The binder covered a largely helical surface of actin-related protein 2/3 complex subunit 5, where aliphatic, methionine and aromatic side chains lay among charged ones.

Target sequence: MAGAEGFVEADNAEAIITRIEHKSRKIETLLKQYKPVEALKTALEGTYAIIGDERCKSAHWLVVHRAIMAIKDVDGMLSSLDPEYYDILMKGRALMQR

Starting design: SEEAKREAKLQAEFEREAEILGKILMAAAKYKGVDPEKVGKLFLKEVKEGVKEIEKMEGLSESEKIIKKLMGNFEAFNIVVEVIEEAAAAQ

Predicted complex (target, then binder):
Amino acid sequence: MAGAEGFVEADNAEAIITRIEHKSRKIETLLKQYKPVEALKTALEGTYAIIGDERCKSAHWLVVHRAIMAIKDVDGMLSSLDPEYYDILMKGRALMQR
Amino acid sequence: SEEAKREAKLQAEFEREAEILGKILMAAAKYKGVDPEKVGKLFLKEVKEGVKEIEKMEGLSESEKIIKKLMGNFEAFNIVVEVIEEAAAAQ
């Protein structure tokens, strides 16, 4: 019997937290490589799957915040971006219930 | 004094986070053919509205309010992303 078929908040949240932990490791690697834009893209990626859980929202915020605070020269970063990165940044946003 | 230092650091982080997010939105707007000045003004408006709501909250320390403002920047960012996408799709 598949007793775990029911969708429960704790189960969904645990899977999301694990994904956020993987993102966090990728972000740290990218920051060590001096790639803050790639780190920000990674932090924003897949965020629309986090809707509705406060633990996940907070964990997501911390990951994005860390990537953002690593950007030392915002104007320089933006002037050097390939245009394709703007589509990526826009698609990585969280879909949050208001 | 330690609390004042923490509050000042958090406030600076809030302002820097908003600055970076706003610039990202304006650059994305320009790429999408949406007026970047209108997008930047809208983002700042949404951030300020969030600050006003947080300042009304009772039972929160100044540090707790600033942390909520940090998270509020992301709420404002997501709202403005939707506006950019809607405006771009209408063109």

This 91-residue minibinder met the target through helices 1 and 3. All structures and outcomes described here were computational predictions, and none was checked by experiment. Each candidate was made from, and compared with, the best design so far, called the working design.

Glycine in place of Ala28, in helix 1, was predicted to be tolerated. Alanine had rested against the target's Tyr86 and Met90, which glycine only grazed, suggesting that the methyl group contributed little. The working design kept alanine.

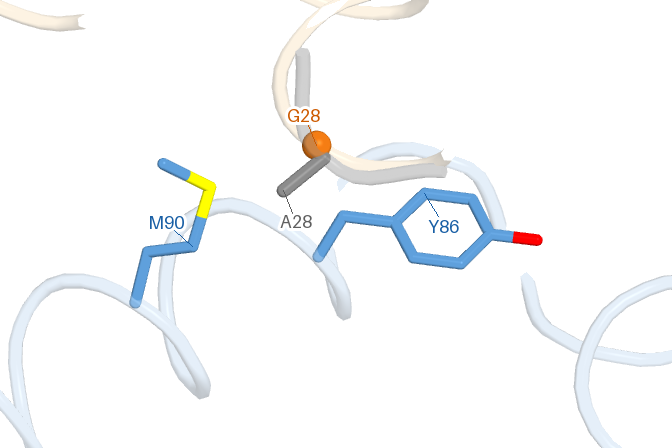
Glycine (orange) in place of Ala28 (gray), with target Tyr86 and Met90 (blue). Dashes in these pictures mark polar contacts in a single prediction; the text follows the consensus of the predictions, so the two can differ.

With arginine in place of Glu17, glutamate in place of Leu70 and serine in place of Val81, predicted binding was greatly reduced. Glu17 had hydrogen-bonded to target Trp61 and His65, while in helix 3 Leu70 had covered target Trp61, and Val81 target Met90 and Arg93. The candidate could not be placed reliably, so lost nonpolar packing was only a possible cause.

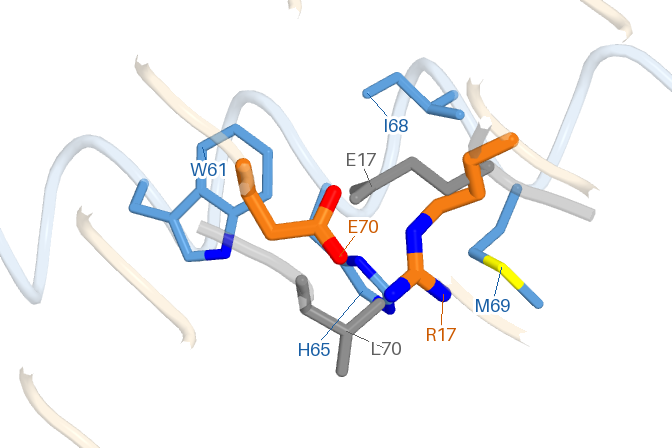
Arginine and glutamate in place of Glu17 and Leu70, with target Trp61 and His65.

Methionine in place of Ile24, together with aspartate in place of Asn78, came out far ahead in the prediction. Both original residues had only skimmed the target. Met24 now settled against target Leu40 and Leu89, and Asp78 against target Met96. Methionine's reach plausibly suited the leucines, although either substitution could have produced the gain. Both entered the working design.

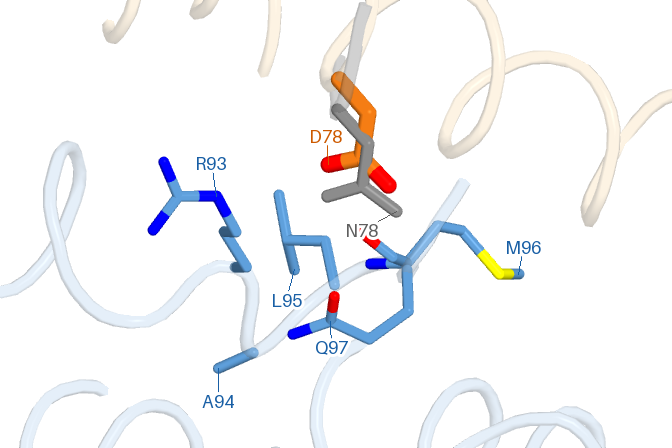
Aspartate in place of Asn78, with target Arg93, Ala94 and Met96.

A candidate with isoleucine in place of Met26, glutamate in place of Met71 and aspartate in place of Phe74 was predicted to bind far worse. Met26 had made no consistent contact, but Met71 had lain against target Lys57 and Trp61, and Phe74 against target Trp61, Val64 and Met96. No dependable complex emerged; carboxylates probably suited this mostly nonpolar patch poorly.

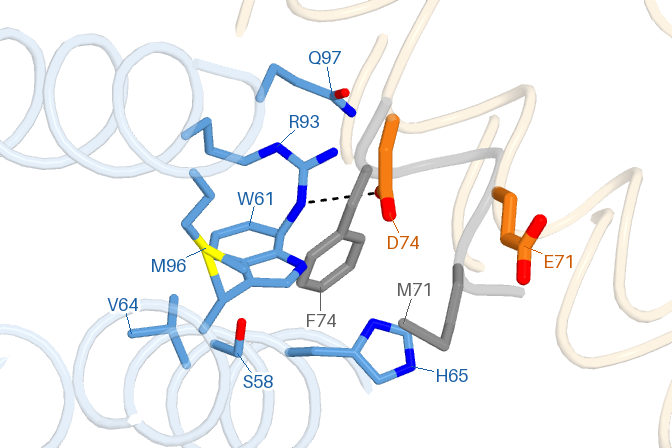
Glutamate and aspartate in place of Met71 and Phe74, with target Trp61, Val64 and Met96.

Serine in place of both Ala12 and Glu17, with leucine in place of Val81, improved predicted binding. Position 12 stayed outside the interface. Ser17 gave up hydrogen bonds to target Trp61 and His65, and the binder's Glu13 bonded to that histidine instead. Leu81 extended valine's contact with target Met90 to Leu89 and Arg93, perhaps filling the space better. All three were carried forward, their separate contributions unresolved.

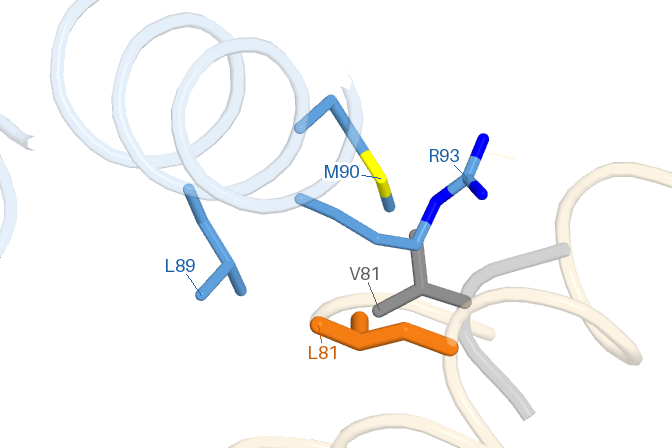
Leucine in place of Val81, with target Leu89, Met90 and Arg93.

Valine in place of Met24 was predicted to be harmful. Methionine had nestled against target Leu40 and Met77, whereas valine merely brushed target Met77, Leu78 and Tyr86. Like the original isoleucine, this β-branched residue seemed too short to reach the hydrophobic surface.

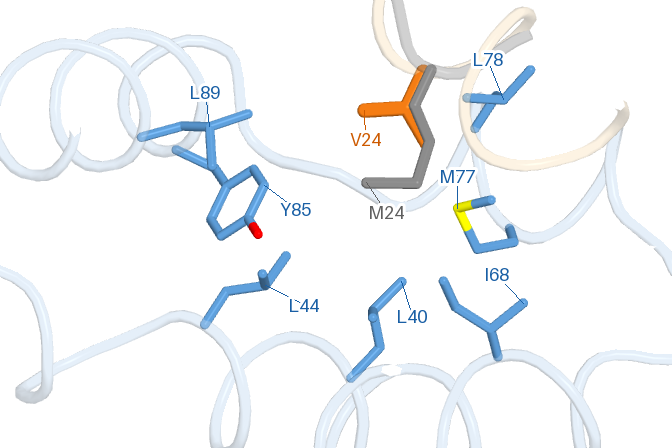
Valine in place of Met24, with target Leu40, Met77 and Leu78.

Leucine in place of Ser17, combined with histidine in place of Met71, came out far behind in the prediction. Both turned glancing contacts into closer ones, Leu17 with target His65 and Ile68, and His71 with target Trp61. However, the binder's Glu13 and Tyr31 lost hydrogen bonds to target His65 and Asp87, and its Leu21 left target Ile68. The new packing may have displaced more useful interactions.

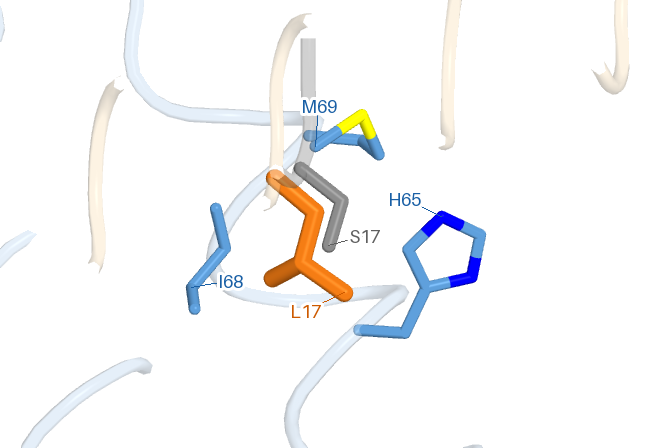
Leucine in place of Ser17, with target His65, Ile68 and Met69.

Tyrosine in place of Ala28 reduced predicted binding. The ring added target Met90 to the existing Tyr86 contact, but the binder's Ala27, Leu81 and Glu82 lost their hold on target Tyr86, Leu89 and Gln97, respectively. Since glycine had been harmless, the position appeared to suit small residues.

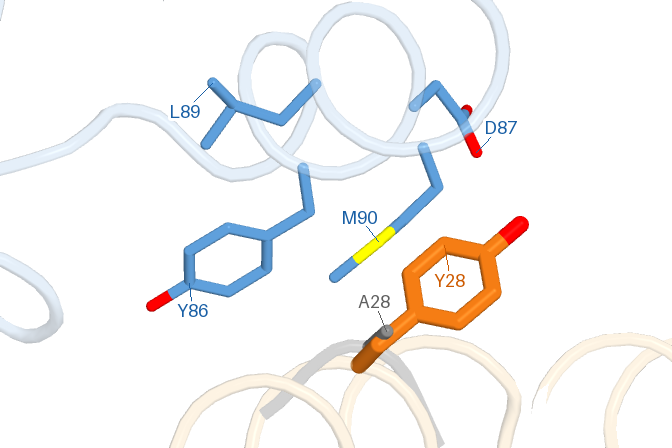
Tyrosine in place of Ala28, with target Tyr86, Leu89 and Met90.

Threonine in place of Glu13, in helix 1, was predicted to be severely damaging. Glutamate had lain along target His65 and Met69 and hydrogen-bonded to the histidine. Threonine still touched His65 but lost both the bond and Met69, implying a need for a long side chain with a polar tip.

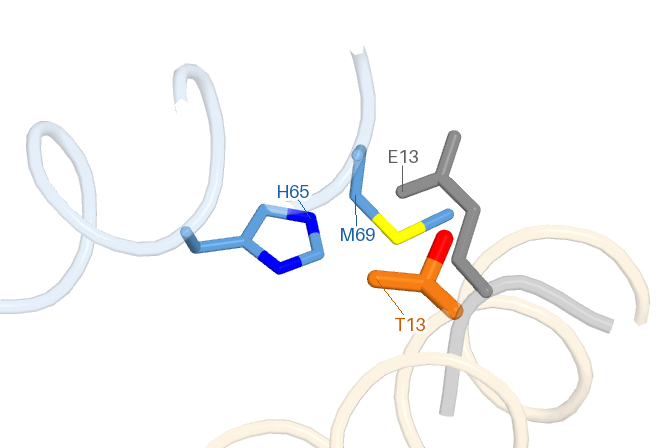
Threonine in place of Glu13, with target His65 and Met69.

With phenylalanine in place of Leu70, the design was predicted to bind worse. The new residue kept leucine's contact with target His65 and added packing and a backbone hydrogen bond with target Trp61. Meanwhile, the binder's Phe74 parted from His65 and its Glu82 lost a hydrogen bond to target Gln97, so the ring may have disturbed the fit of helix 3.

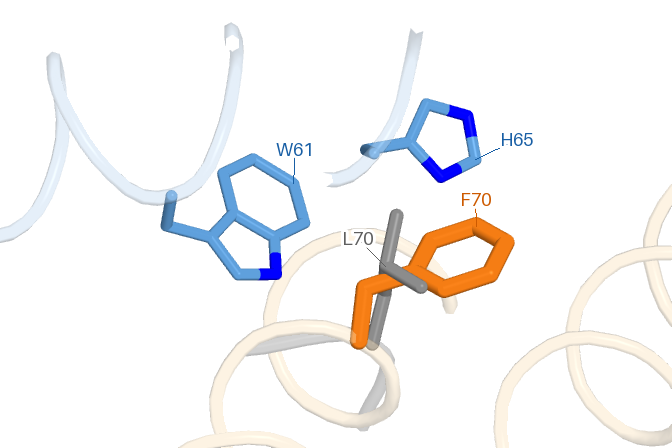
Phenylalanine in place of Leu70, with target Trp61 and His65.

Leucine in place of Ser17, this time alone, came out behind in the prediction. It pressed against target His65, Ile68 and Met69, which serine had scarcely reached, and the contacts did not explain the decline. The steeper fall when it was paired with His71 suggested that the histidine had added a cost.

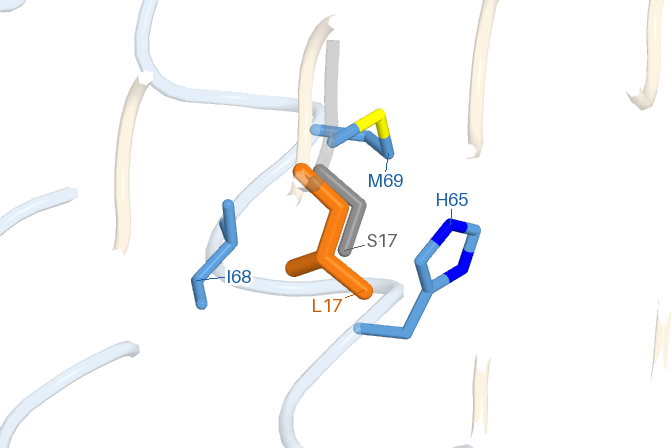
Leucine in place of Ser17, beside target His65, Ile68 and Met69.

When leucine in place of Ser17 accompanied serine in place of Glu82, predicted binding was reduced. Leu17 met target Ile68 and Met69, Ser82 lacked glutamate's hydrogen bond to target Gln97, and the binder's Leu70 left target His65. The outcome resembled that of Leu17 alone, giving little sign that the Gln97 bond mattered.

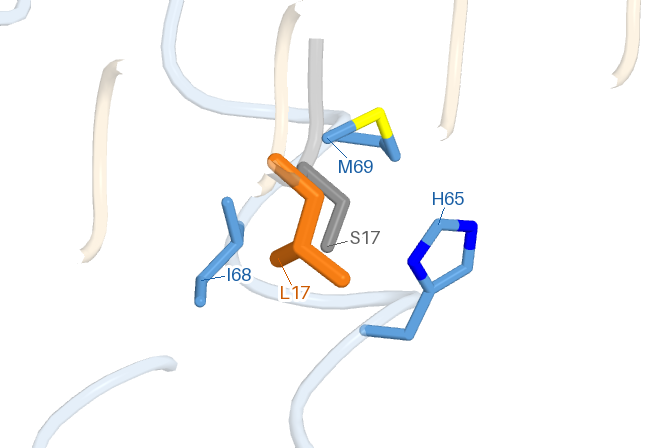
Leucine in place of Ser17, near target His65, Ile68 and Met69.

Valine in place of Glu13, tyrosine in place of Lys23 and glutamate in place of the binder's Leu81 were together predicted to be very harmful. Lys23 had formed a salt bridge with target Asp75 and lain across target Val74 and Leu78. The candidate's position on the target was uncertain, but its side chains could no longer supply that bridge, Glu13's hydrogen bond or leucine's nonpolar cover for target Leu89 and Met90.

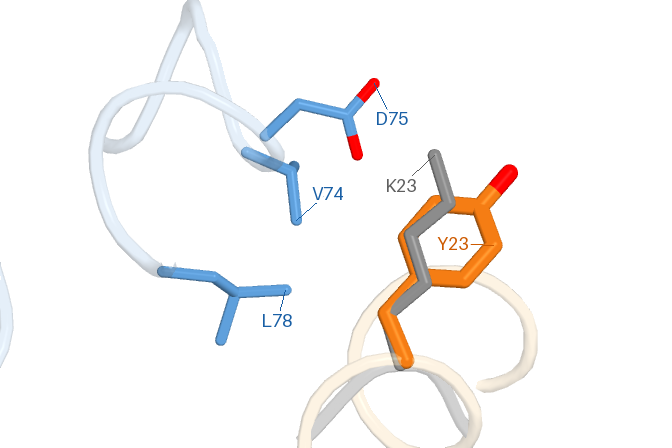
Tyrosine in place of Lys23, overlaid on the earlier design's pose, with target Val74, Asp75 and Leu78.

Alanine in place of Glu85, in helix 3, was predicted to be advantageous and joined the working design. Both residues contacted target Met90, and the binder's Glu82 lost its hydrogen bond to target Gln97, so the contacts offered no clear reason. Removing a charge beside methionine may have helped.

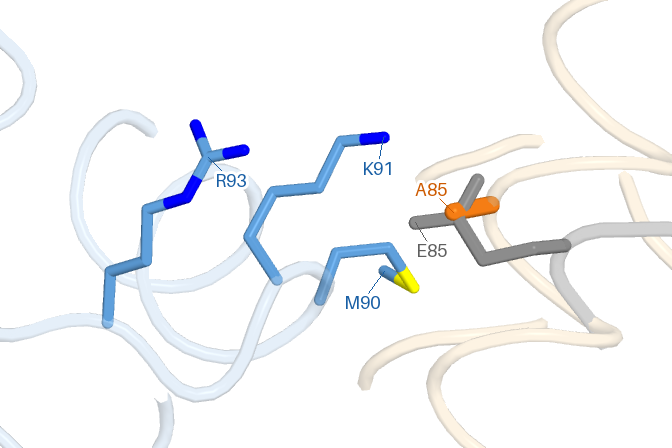
Alanine in place of Glu85, with target Met90, Lys91 and Arg93.

Proline in place of Ala27 came out ahead in the prediction and was retained. Like alanine, it sat against target Tyr86. The binder's Met24 gained packing and a backbone hydrogen bond with target Tyr85, its Lys23 moved from target Val74 to Leu78, and its Lys32 lost a salt bridge to target Asp87. Proline often distorts helices, and here it may have adjusted helix 1 favorably.

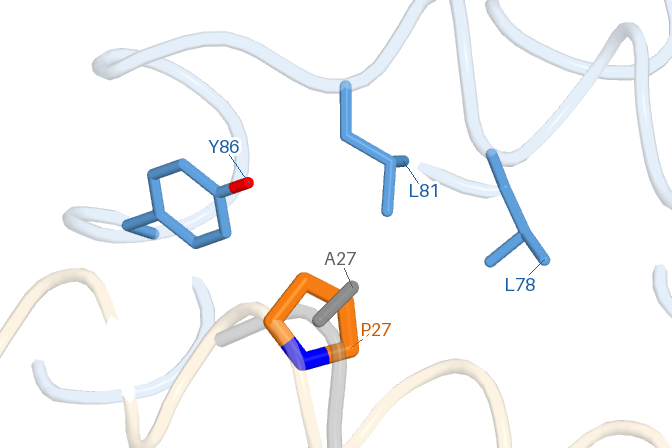
Proline in place of Ala27, with target Leu78, Leu81 and Tyr86.

Glutamine in place of Arg16, with leucine in place of Ile84, reduced predicted binding. Gln16 stayed on target Met69 but lacked arginine's hydrogen bond to the backbone of Ile71, in a target loop. Leu84 preserved contact with target Met90, while the binder's Met24 lost target Tyr85. The missing loop bond was a plausible cause, though neither substitution was tested alone.

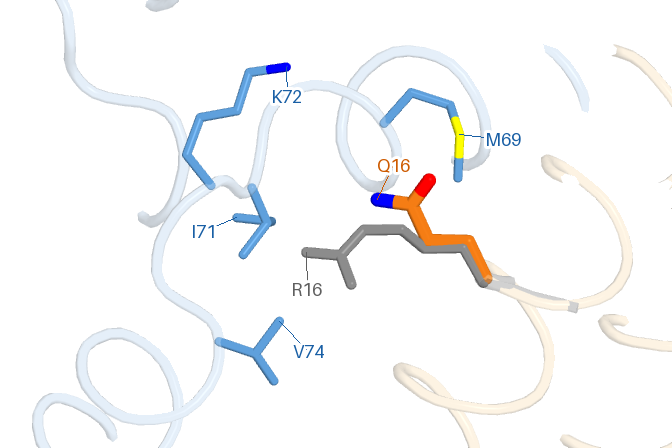
Glutamine in place of Arg16, with target Met69 and Ile71.

A candidate carrying phenylalanine in place of Pro27 and glutamine in place of Leu70 was predicted to bind worse. Phe27 reached target Leu78 as well as Tyr86, and Gln70 remained on target His65. Polar contacts with target Asp87 returned, but the binder's Met24 lost the interactions with target Tyr85 that had arrived with proline, which perhaps mattered more.

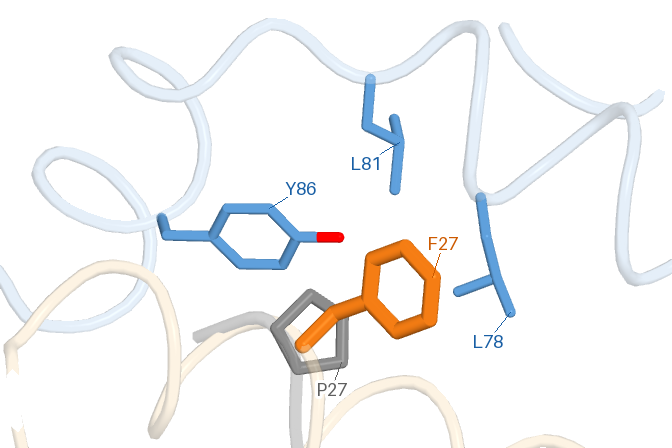
Phenylalanine in place of Pro27, with target Leu78, Leu81 and Tyr86.

Alanine in place of Lys23, phenylalanine in place of Asp78 and methionine in place of the binder's Leu81 came out far behind in the prediction. Asp78 had touched target Ile51 and formed a salt bridge with target Arg93. Phe78 instead lay against target Leu44, Thr47, Tyr48 and Leu89, and the binder shifted. Ala23 kept target Leu78, while Met81 exchanged target Arg93 for Met90. The new hydrophobic contacts apparently did not compensate, though no single substitution could be blamed.

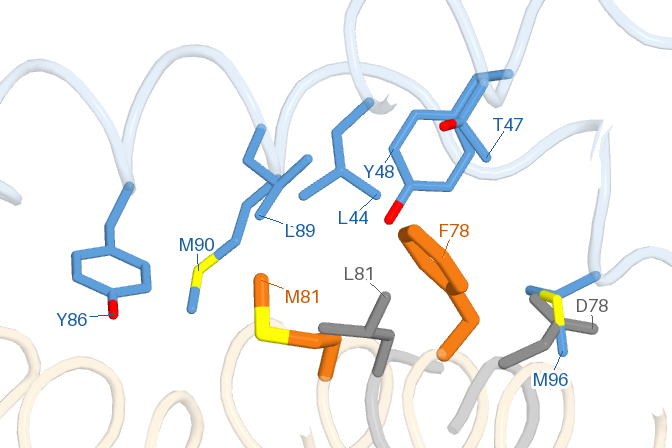
Phenylalanine and methionine in place of binder Asp78 and Leu81, with target Leu44, Tyr48, Leu89 and Met90.

The best design overall was the one that introduced Pro27, and it also carried Ser12, Ser17, Met24, Asp78, Leu81 and Ala85. It was predicted to bind far better than the start, through a confidently modelled interface.

Final design: SEEAKREAKLQSEFERSAEILGKMLMPAAKYKGVDPEKVGKLFLKEVKEGVKEIEKMEGLSESEKIIKKLMGNFEAFDIVLEVIAEAAAAQ

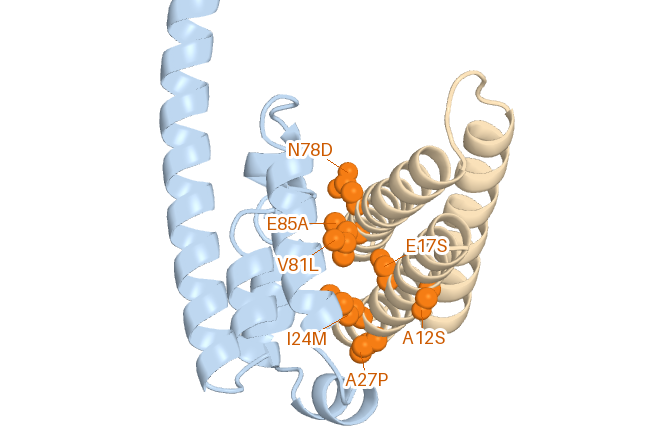
The final complex, with the target pale blue, the binder pale orange and side chains differing from the start as orange spheres.

On binder helix 1, the predictions favored long side chains at specific sites: Glu13 to bond with target His65, Met24 to reach target Leu40, Met77 and Tyr85, and probably Arg16 to meet the target's Ile71 backbone. Compact residues were preferred nearby, with serine at 17, proline at 27 and alanine or glycine at 28.

On helix 3, they favored leucine at 70 and alanine at 85. Less certainly, because the evidence came from combined substitutions, they favored nonpolar Met71 and Phe74 around target Trp61 and Leu62, leucine at 81 against target Leu89, and Asp78 opposite target Arg93. They disfavored shorter side chains at binder positions 13 and 24, added bulk at 17, 28 and 70, and combinations that put carboxylates at the hydrophobic positions of helix 3. Extra packing alone did not ensure better predicted binding.